# A nanobody against a DUF3303 domain-containing protein

The nanobody covered a helical face, a patch of neighboring strands and a short loop on the target, a DUF3303 domain-containing protein from Burkholderiales. All structures and binding effects described here were computed, and none were measured.

Target sequence: MLFLLTNRTRAGLGAAQFGELAALAKAFYAAIPPGVEIRGEFAALDRTHNYTLLEAPDLETVQRIQAPFAPYTETTIVAVQEISGWTAS

Starting nanobody sequence: QVQLVESGGGLVQAGDSLRLSCAASGRTDVVYEMGWFRQAPGKERERVASIILKNGRTDYADSVKGRFTISRDNAKRTLYLQMNTLKPEDTAVYYCAAAEYWFWAYWGQGTQVTVSS

Computed backbone of the complex, before any changes:
């Protein structure tokens, strides 16, 4: 199943909280869970948020991956379907 | 894993110039963008200027365009902010920051700039 995640850093984070966020990000990339694949990642040019296209078995798995990040990011999760004939011009 | 230390702040009069420096150390190879931020008392932190290290592309907040210039010296691992024609509204703590992943992961402790009228 394919999910589009929008992650935005919470207002008011300080240097220590950004360091903690960086450590969480490093740990995730070092040990991506079974059945999970990053299909794409896009950062906003101002670096206030990103968009992650994630393949995962179900919504519960995506929510579990996001749970440690909740103190640092506001995240929306939308189940999506790839469409190619309309966007591949 | 990246340490940033700002210097060069101080008390100046309106119309004066200042040059801020940021010394970077540690795993600087993971950093692809650096920038200057500022925070005045009671206000949110704002981006002032940024530079992409690979291609040198810069971006500035509208409030400082034409007055401030970001630059770097790769040999010294140092980021600069040249601040010309300073105004009282430029009074703030100025922070150096470095980007990894999709966010500004590393921050200095800040340097105070005070512009009196």
């Amino acid at each position: 199943m394919l999910f589009l995640l929008t992650n935005r850093t919470r207002a008011g984070l300080g240097a220590a909280q950004f360091g903690e966020l960086a450590a969480l990000a490093k740990a995730f990339y070092a040990a991506i869970p079974p059945g999970v694949e990053i299909r794409g990642e896009f950062a906003a040019l101002d670096r206030t948020h990103n968009y992650t296209l994630l393949e995962a078995p179900d919504l519960e798995t995506v929510q579990r991956i996001q749970a440690p990040f909740a103190p640092y990011t506001e995240t929306t999760i939308v189940a999506v379907q790839e469409i190619s004939g309309w966007t591949a011009s | 894993q990246v340490q940033l230390v700002e210097s060069g702040g101080g008390l100046v009069q309106a119309g004066d110039s200042l040059r801020l420096s940021c010394a970077a150390s540690g795993r600087t190879d993971v950093v692809y963008e650096m920038g200057w931020f500022r925070q005045a008392p009671g206000k949110e932190r704002e981006r002032v200027a940024s530079i992409i290290l690979k291609n040198g592309r810069t971006d500035y907040a509208d409030s400082v365009k034409g007055r401030f210039t970001i630059s770097r010296d790769n040999a010294k691992r140092t980021l600069y902010l040249q601040m010309n024609t300073l105004k009282p509204e430029d009074t703030a703590v100025y922070y150096c920051a470095a980007a990894e992943y999709w966010f500004w992961a590393y921050w200095g402790q800040g340097t105070q700039v005070t512009v009196s009228s």

Residues are numbered sequentially along each chain, without an antibody numbering scheme. At the start, the binder's CDR3 residues Y101 and F103 and framework residue W107 lay on the target's helical face, while W102 reached the strands. The binder's Y32, E33 and W104 gathered around R47 in the target's loop. Each variant was made from, and compared with, the best design so far, called the working design.

## The CDR3 aromatics and their neighbors

Y101S+F103R was strongly disfavored by the calculation. The binder's Y101 had rested against target A22, A25, K26 and Y29, and F103 against F18, L21 and A22. The variant had no reliable placement on the target. A small polar serine and a charged arginine probably covered this largely nonpolar face poorly, though their effects could not be separated.

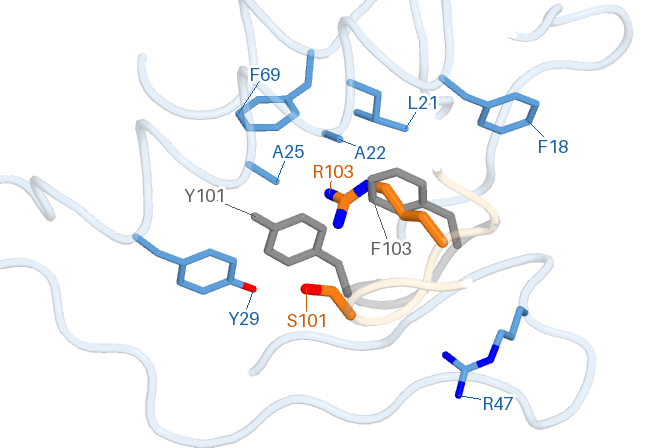
Y101S+F103R laid onto the earlier design's pose near target F18, L21, A22 and Y29, with old side chains gray, new ones orange and target residues blue. Throughout, dashed lines are the polar contacts of just the one model drawn; only those that persist from model to model count as bonds in the text.

With E33Y+W102Y, predicted affinity fell sharply. In CDR1, E33 had formed a salt bridge with target R47, while W102 had spread over target N7, R8, T9, H49, N50 and T73. The pair removed a charge and shrank a ring system, and either change could explain why the complex became uncertain.

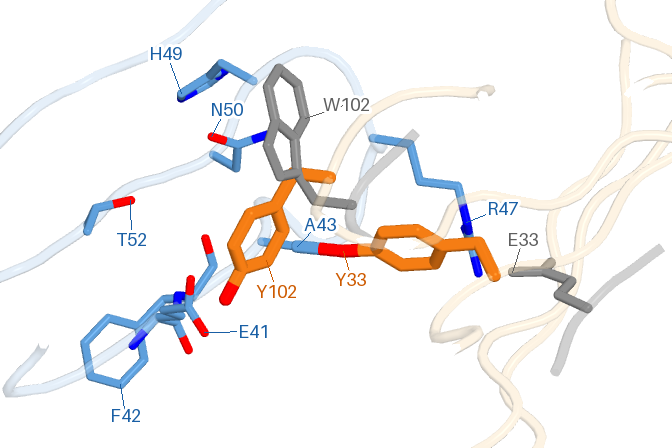
E33Y+W102Y beside target A43, R47, H49 and N50.

Y101D+F103W was predicted to impair binding severely, leaving no dependable pose. Aspartate put a charge where a ring had covered target A22 and A25. Tryptophan kept position 103 aromatic, but may have been too large for the space by target F18 and L21.

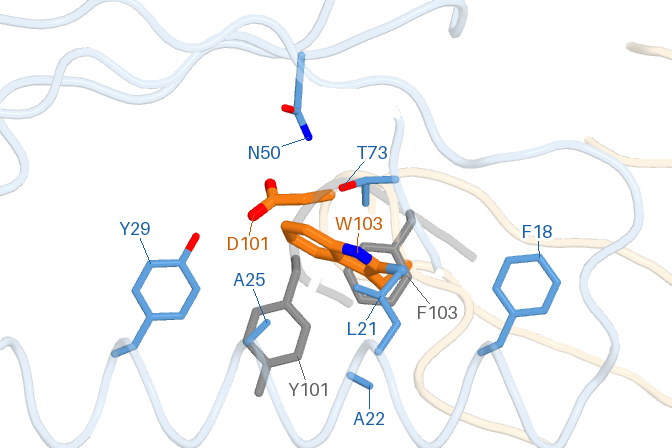
Y101D+F103W with target F18, L21, A22, A25 and Y29.

The calculation heavily disfavored Y32N+Y101G. The binder's Y32 had leaned on target R47, and Y101 on the helix. Both rings were removed, with glycine leaving no side chain and probably loosening CDR3, and the model could not settle on a binding mode.

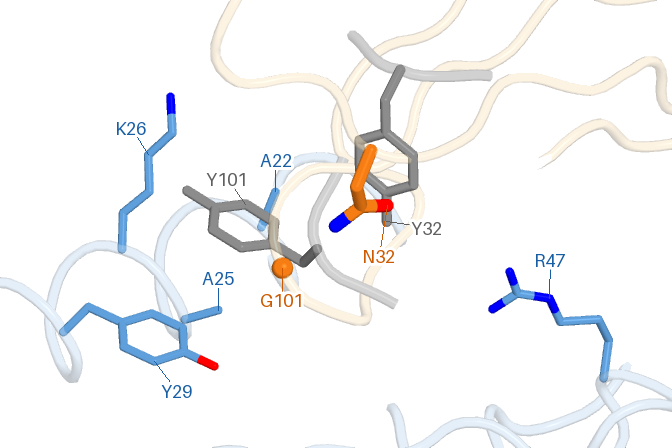
Y32N+Y101G near target A22, A25, K26, Y29 and R47.

F103V lowered predicted affinity greatly. No convincing pose remained, and this single mutation suggested that hydrophobicity alone was insufficient at position 103. The short, branched valine probably could not span target F18, L21 and A22 as the phenyl ring had.

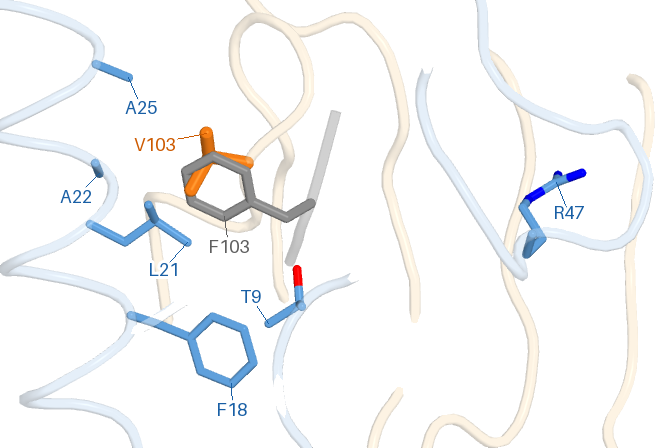
F103V facing target F18, L21, A22 and A25.

A105V was also strongly disfavored by the calculation. The binder's A105, in CDR3, had only grazed target F18, G19 and A22, yet the variant could not be placed reliably. A lightly touching residue can still have little room, and valine may have crowded the helix or distorted the binder's loop.

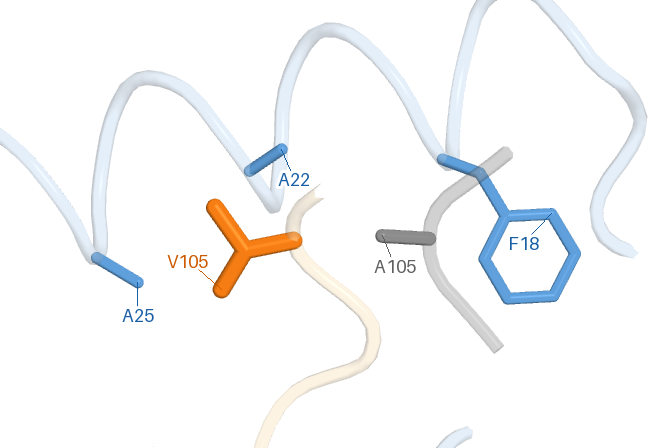
A105V beside target F18, A22 and A25.

Y32N+A99I was predicted to impair binding, though less drastically than the preceding variants. Asparagine replaced the ring against target R47, and isoleucine added bulk at a CDR3 position with no steady target contact. The resulting pose was uncertain, and neither mutation could be singled out.

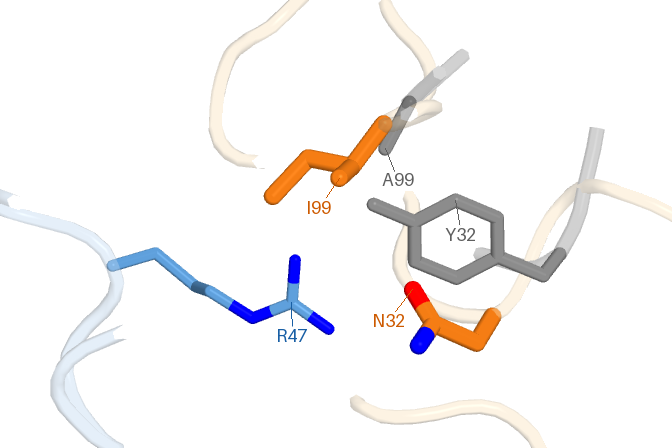
Y32N+A99I around target R47.

Predicted affinity dropped steeply with A99L+Y101N, which gave no trustworthy complex. The small polar asparagine probably could not replace tyrosine across target A22, A25, K26 and Y29. Leucine at position 99 may have added crowding, although alanine there had no lasting contact to lose.

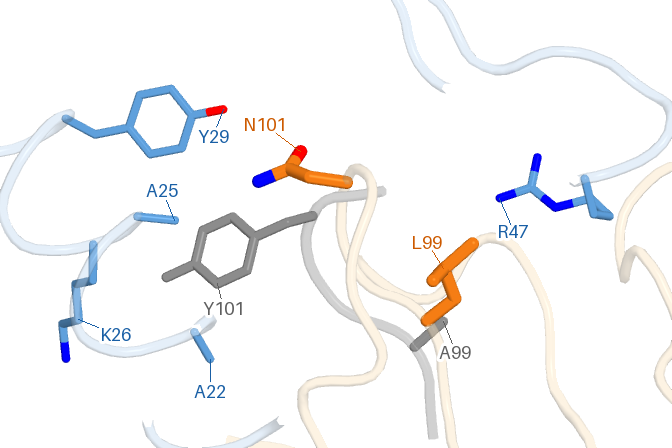
A99L+Y101N near target A22, A25, Y29 and R47.

E33L+Y101I was predicted to weaken binding greatly. Leucine could not reproduce the salt bridge from E33 to target R47, and isoleucine offered the helix a branched chain in place of a flat ring. No clear pose emerged, and the starting sequence remained the working design.

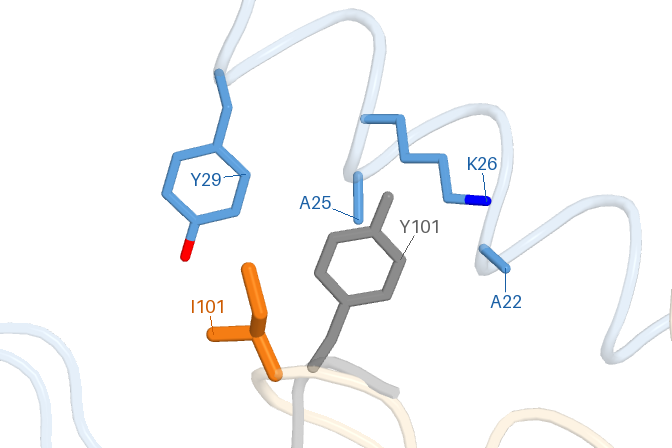
Y101I against target A22, A25, K26 and Y29.

V30S+Y101F was favored by the calculation and became the working design. F101 kept the tyrosine's contacts with target A22, A25, K26 and Y29, so the hydroxyl appeared dispensable, and the binder's W102 gained a contact with target T48. Position 30 in CDR1 had no steady target contact before or after. The contacts did not show which mutation supplied the gain, and both were carried forward.

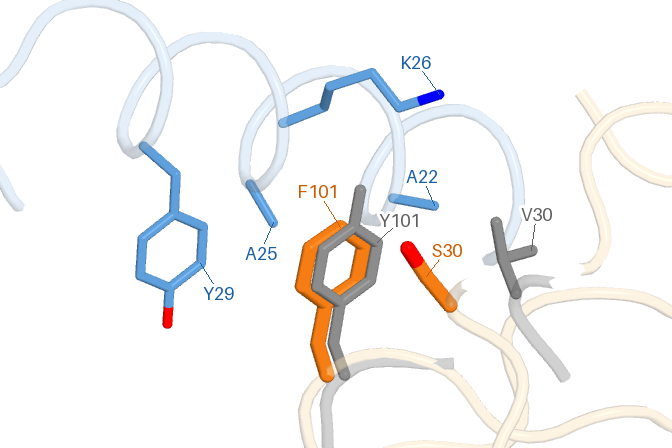
V30S+Y101F with target A22, A25, K26 and Y29.

With F101I, predicted affinity fell sharply. The ring's contacts with target A22, A25, K26 and Y29 gave way to an unresolved pose. Since only position 101 changed and it stayed hydrophobic, the site appeared to need the breadth and flatness of an aromatic ring.

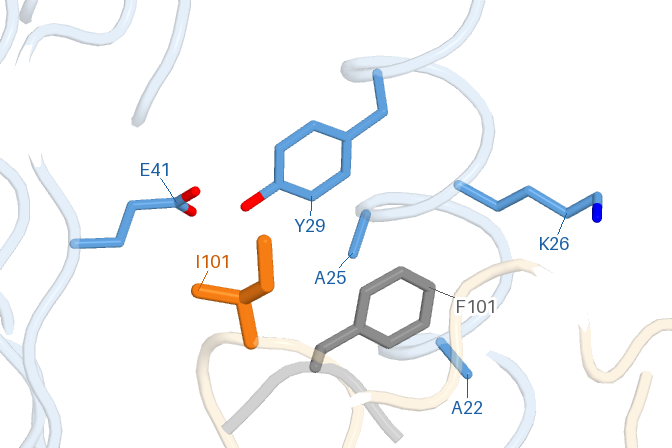
F101I near target A22, A25, K26 and Y29.

## Around the target's R47 loop

A99Q was predicted to impair binding severely. In the working design, the binder's A99 just brushed target R47. Glutamine can form hydrogen bonds, but the variant had no reliable pose, suggesting too little room for a longer side chain. That reading also fitted the earlier variants with isoleucine and leucine here.

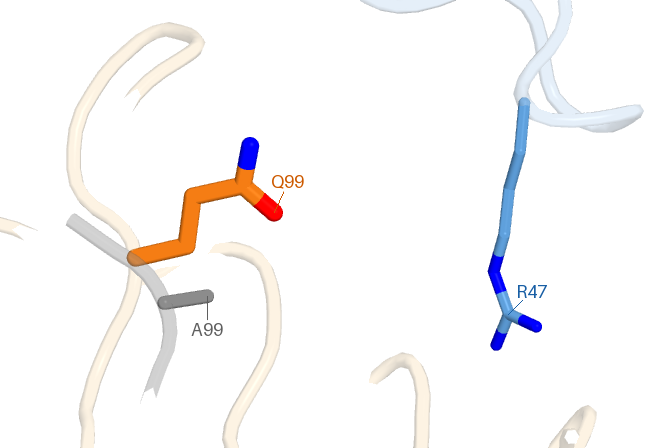
A99Q next to target R47.

Y32D raised predicted affinity greatly and was carried into the working design. Where tyrosine had simply rested against target R47, aspartate formed a salt bridge, joining the one from E33. The binder's A99 also settled against R47, and F101 gained a backbone hydrogen bond to it. A second carboxylate suited the positively charged arginine and may have held it where CDR3 could engage it too.

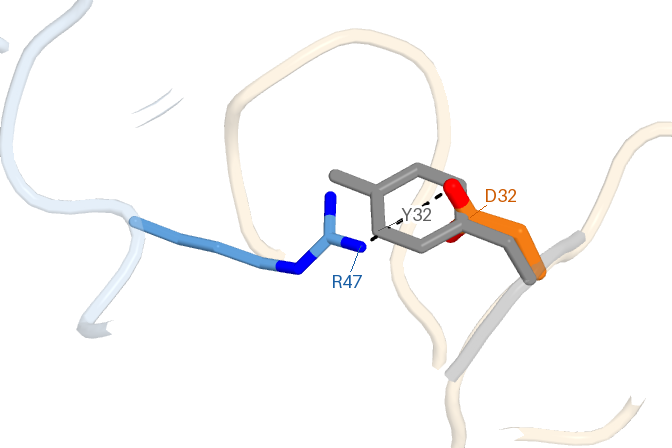
Y32D beside target R47.

## The strand patch and the helical face

The calculation strongly disfavored W102S. The binder's tryptophan had covered target N7, R8, T9, A43, T48, H49, N50 and T73, and with serine no credible placement remained. Although many of these residues are polar, the patch appeared to need a broad side chain, consistent with the earlier variant containing W102Y.

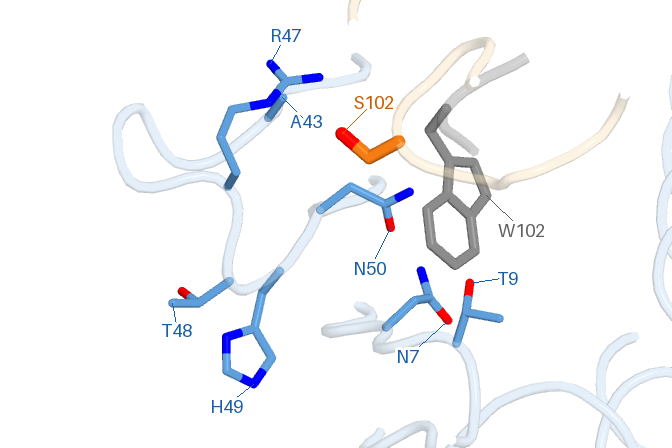
W102S among target N7, T9, A43, T48, H49 and N50.

A105E caused a large fall in predicted affinity. Alanine had skimmed target F18, G19 and A22, whereas glutamate pressed against A22. The binder's W102 lost target N7, R8 and T9 and instead met A25 and Y29, forming a hydrogen bond with the latter. The larger, charged residue seemed to shift CDR3 partly off the strands, and the new contacts apparently did not compensate.

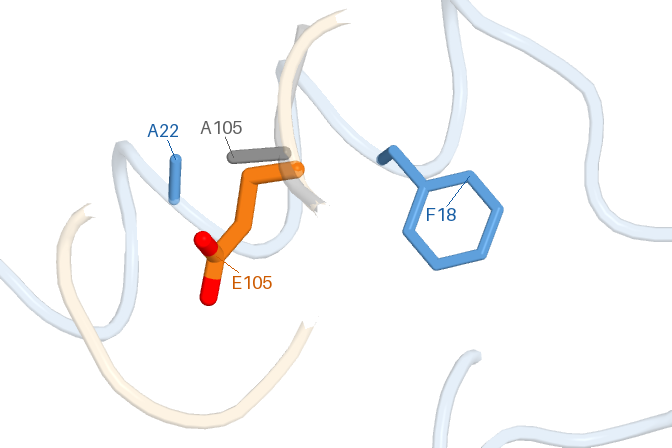
A105E near target F18 and A22.

## Charged positions in CDR1 and CDR3

D32E left predicted affinity essentially unchanged, and D32 stayed in the working design. Glutamate preserved the salt bridge to target R47, suggesting that the negative charge mattered more than the exact length of the side chain.

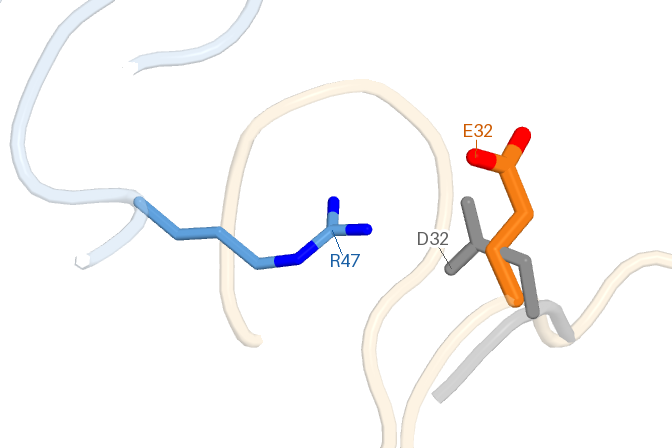
D32E alongside target R47.

E100R+F101H was predicted to impair binding greatly and had no well-defined pose. The binder's E100 had lightly touched target A22 and K26, so arginine may have been repelled by that lysine. Histidine was also smaller and more polar than F101, which had covered the helix and made a backbone hydrogen bond to target R47. Either mutation could have been responsible.

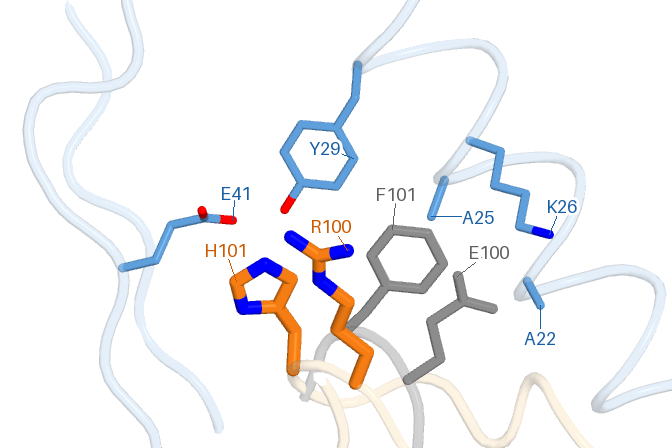
E100R+F101H near target A22, A25, K26 and Y29.

Predicted affinity fell steeply with D32N+A99D, and the binder could not be positioned with any certainty. Asparagine removed the charge behind D32's salt bridge to target R47, while aspartate replaced the alanine lying against that arginine. Moving the charge to position 99 was evidently no substitute, perhaps again for lack of room.

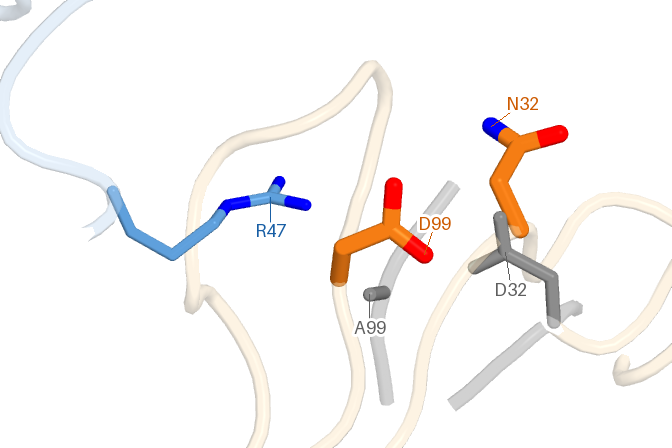
D32N+A99D around target R47.

E33A+A105G was strongly disfavored by the calculation. The salt bridge from E33 dwindled to a faint contact with target R47, and G105 only grazed target A15, F18 and G19. The binder's F103 gained a contact with target A25, and W104 a hydrogen bond to the backbone of target D46. These apparently did not offset the lost charge pair or a more flexible CDR3, two possible costs that remained entangled.

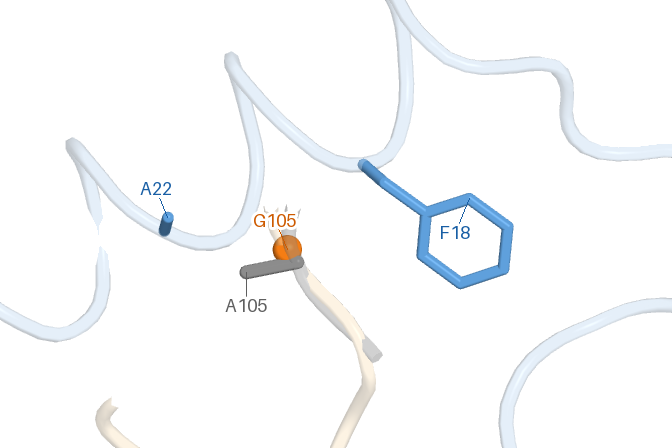
A105G beside target F18 and A22.

## The interface as a whole

The best design overall carried V30S+Y32D+Y101F. Its predicted binding was far better than that of the starting nanobody, and its interface was modelled with confidence.

Final nanobody sequence: QVQLVESGGGLVQAGDSLRLSCAASGRTDSVDEMGWFRQAPGKERERVASIILKNGRTDYADSVKGRFTISRDNAKRTLYLQMNTLKPEDTAVYYCAAAEFWFWAYWGQGTQVTVSS

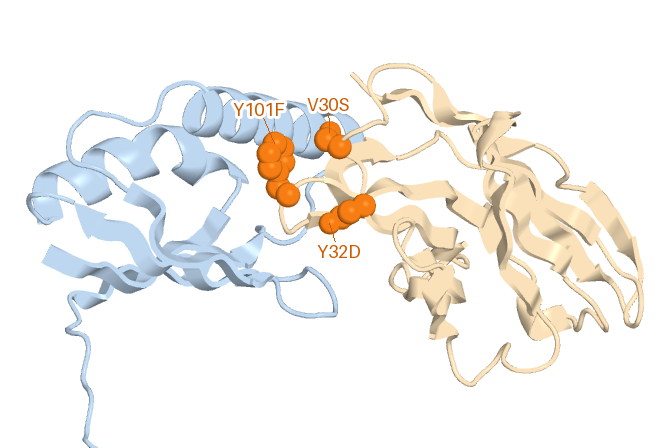
The whole final complex, with the target pale blue, the binder pale orange and side chains that differ from the start as orange spheres.

At the target's loop, the predictions favored paired acidic side chains around R47: aspartate or glutamate at binder position 32, and glutamate at 33. The binder's A99, W104 and F101 backbone completed that setting. Every variant that removed either charge was disfavored, though each also carried another mutation.

Elsewhere, the predictions favored large aromatics. Tryptophan at binder position 102 covered the strand patch, phenylalanine at 101 lay across target A22, A25, K26 and Y29, and phenylalanine at 103 met L21 and A22. The binder's Y106 touched target A22 and W107 covered A15 and F18, but neither these residues nor W104 were varied.

The calculations favored keeping alanine at binder positions 99 and 105, where space appeared limited. They argued against adding bulk there, and against trading the rings at 101, 102 and 103 for small, polar or branched side chains.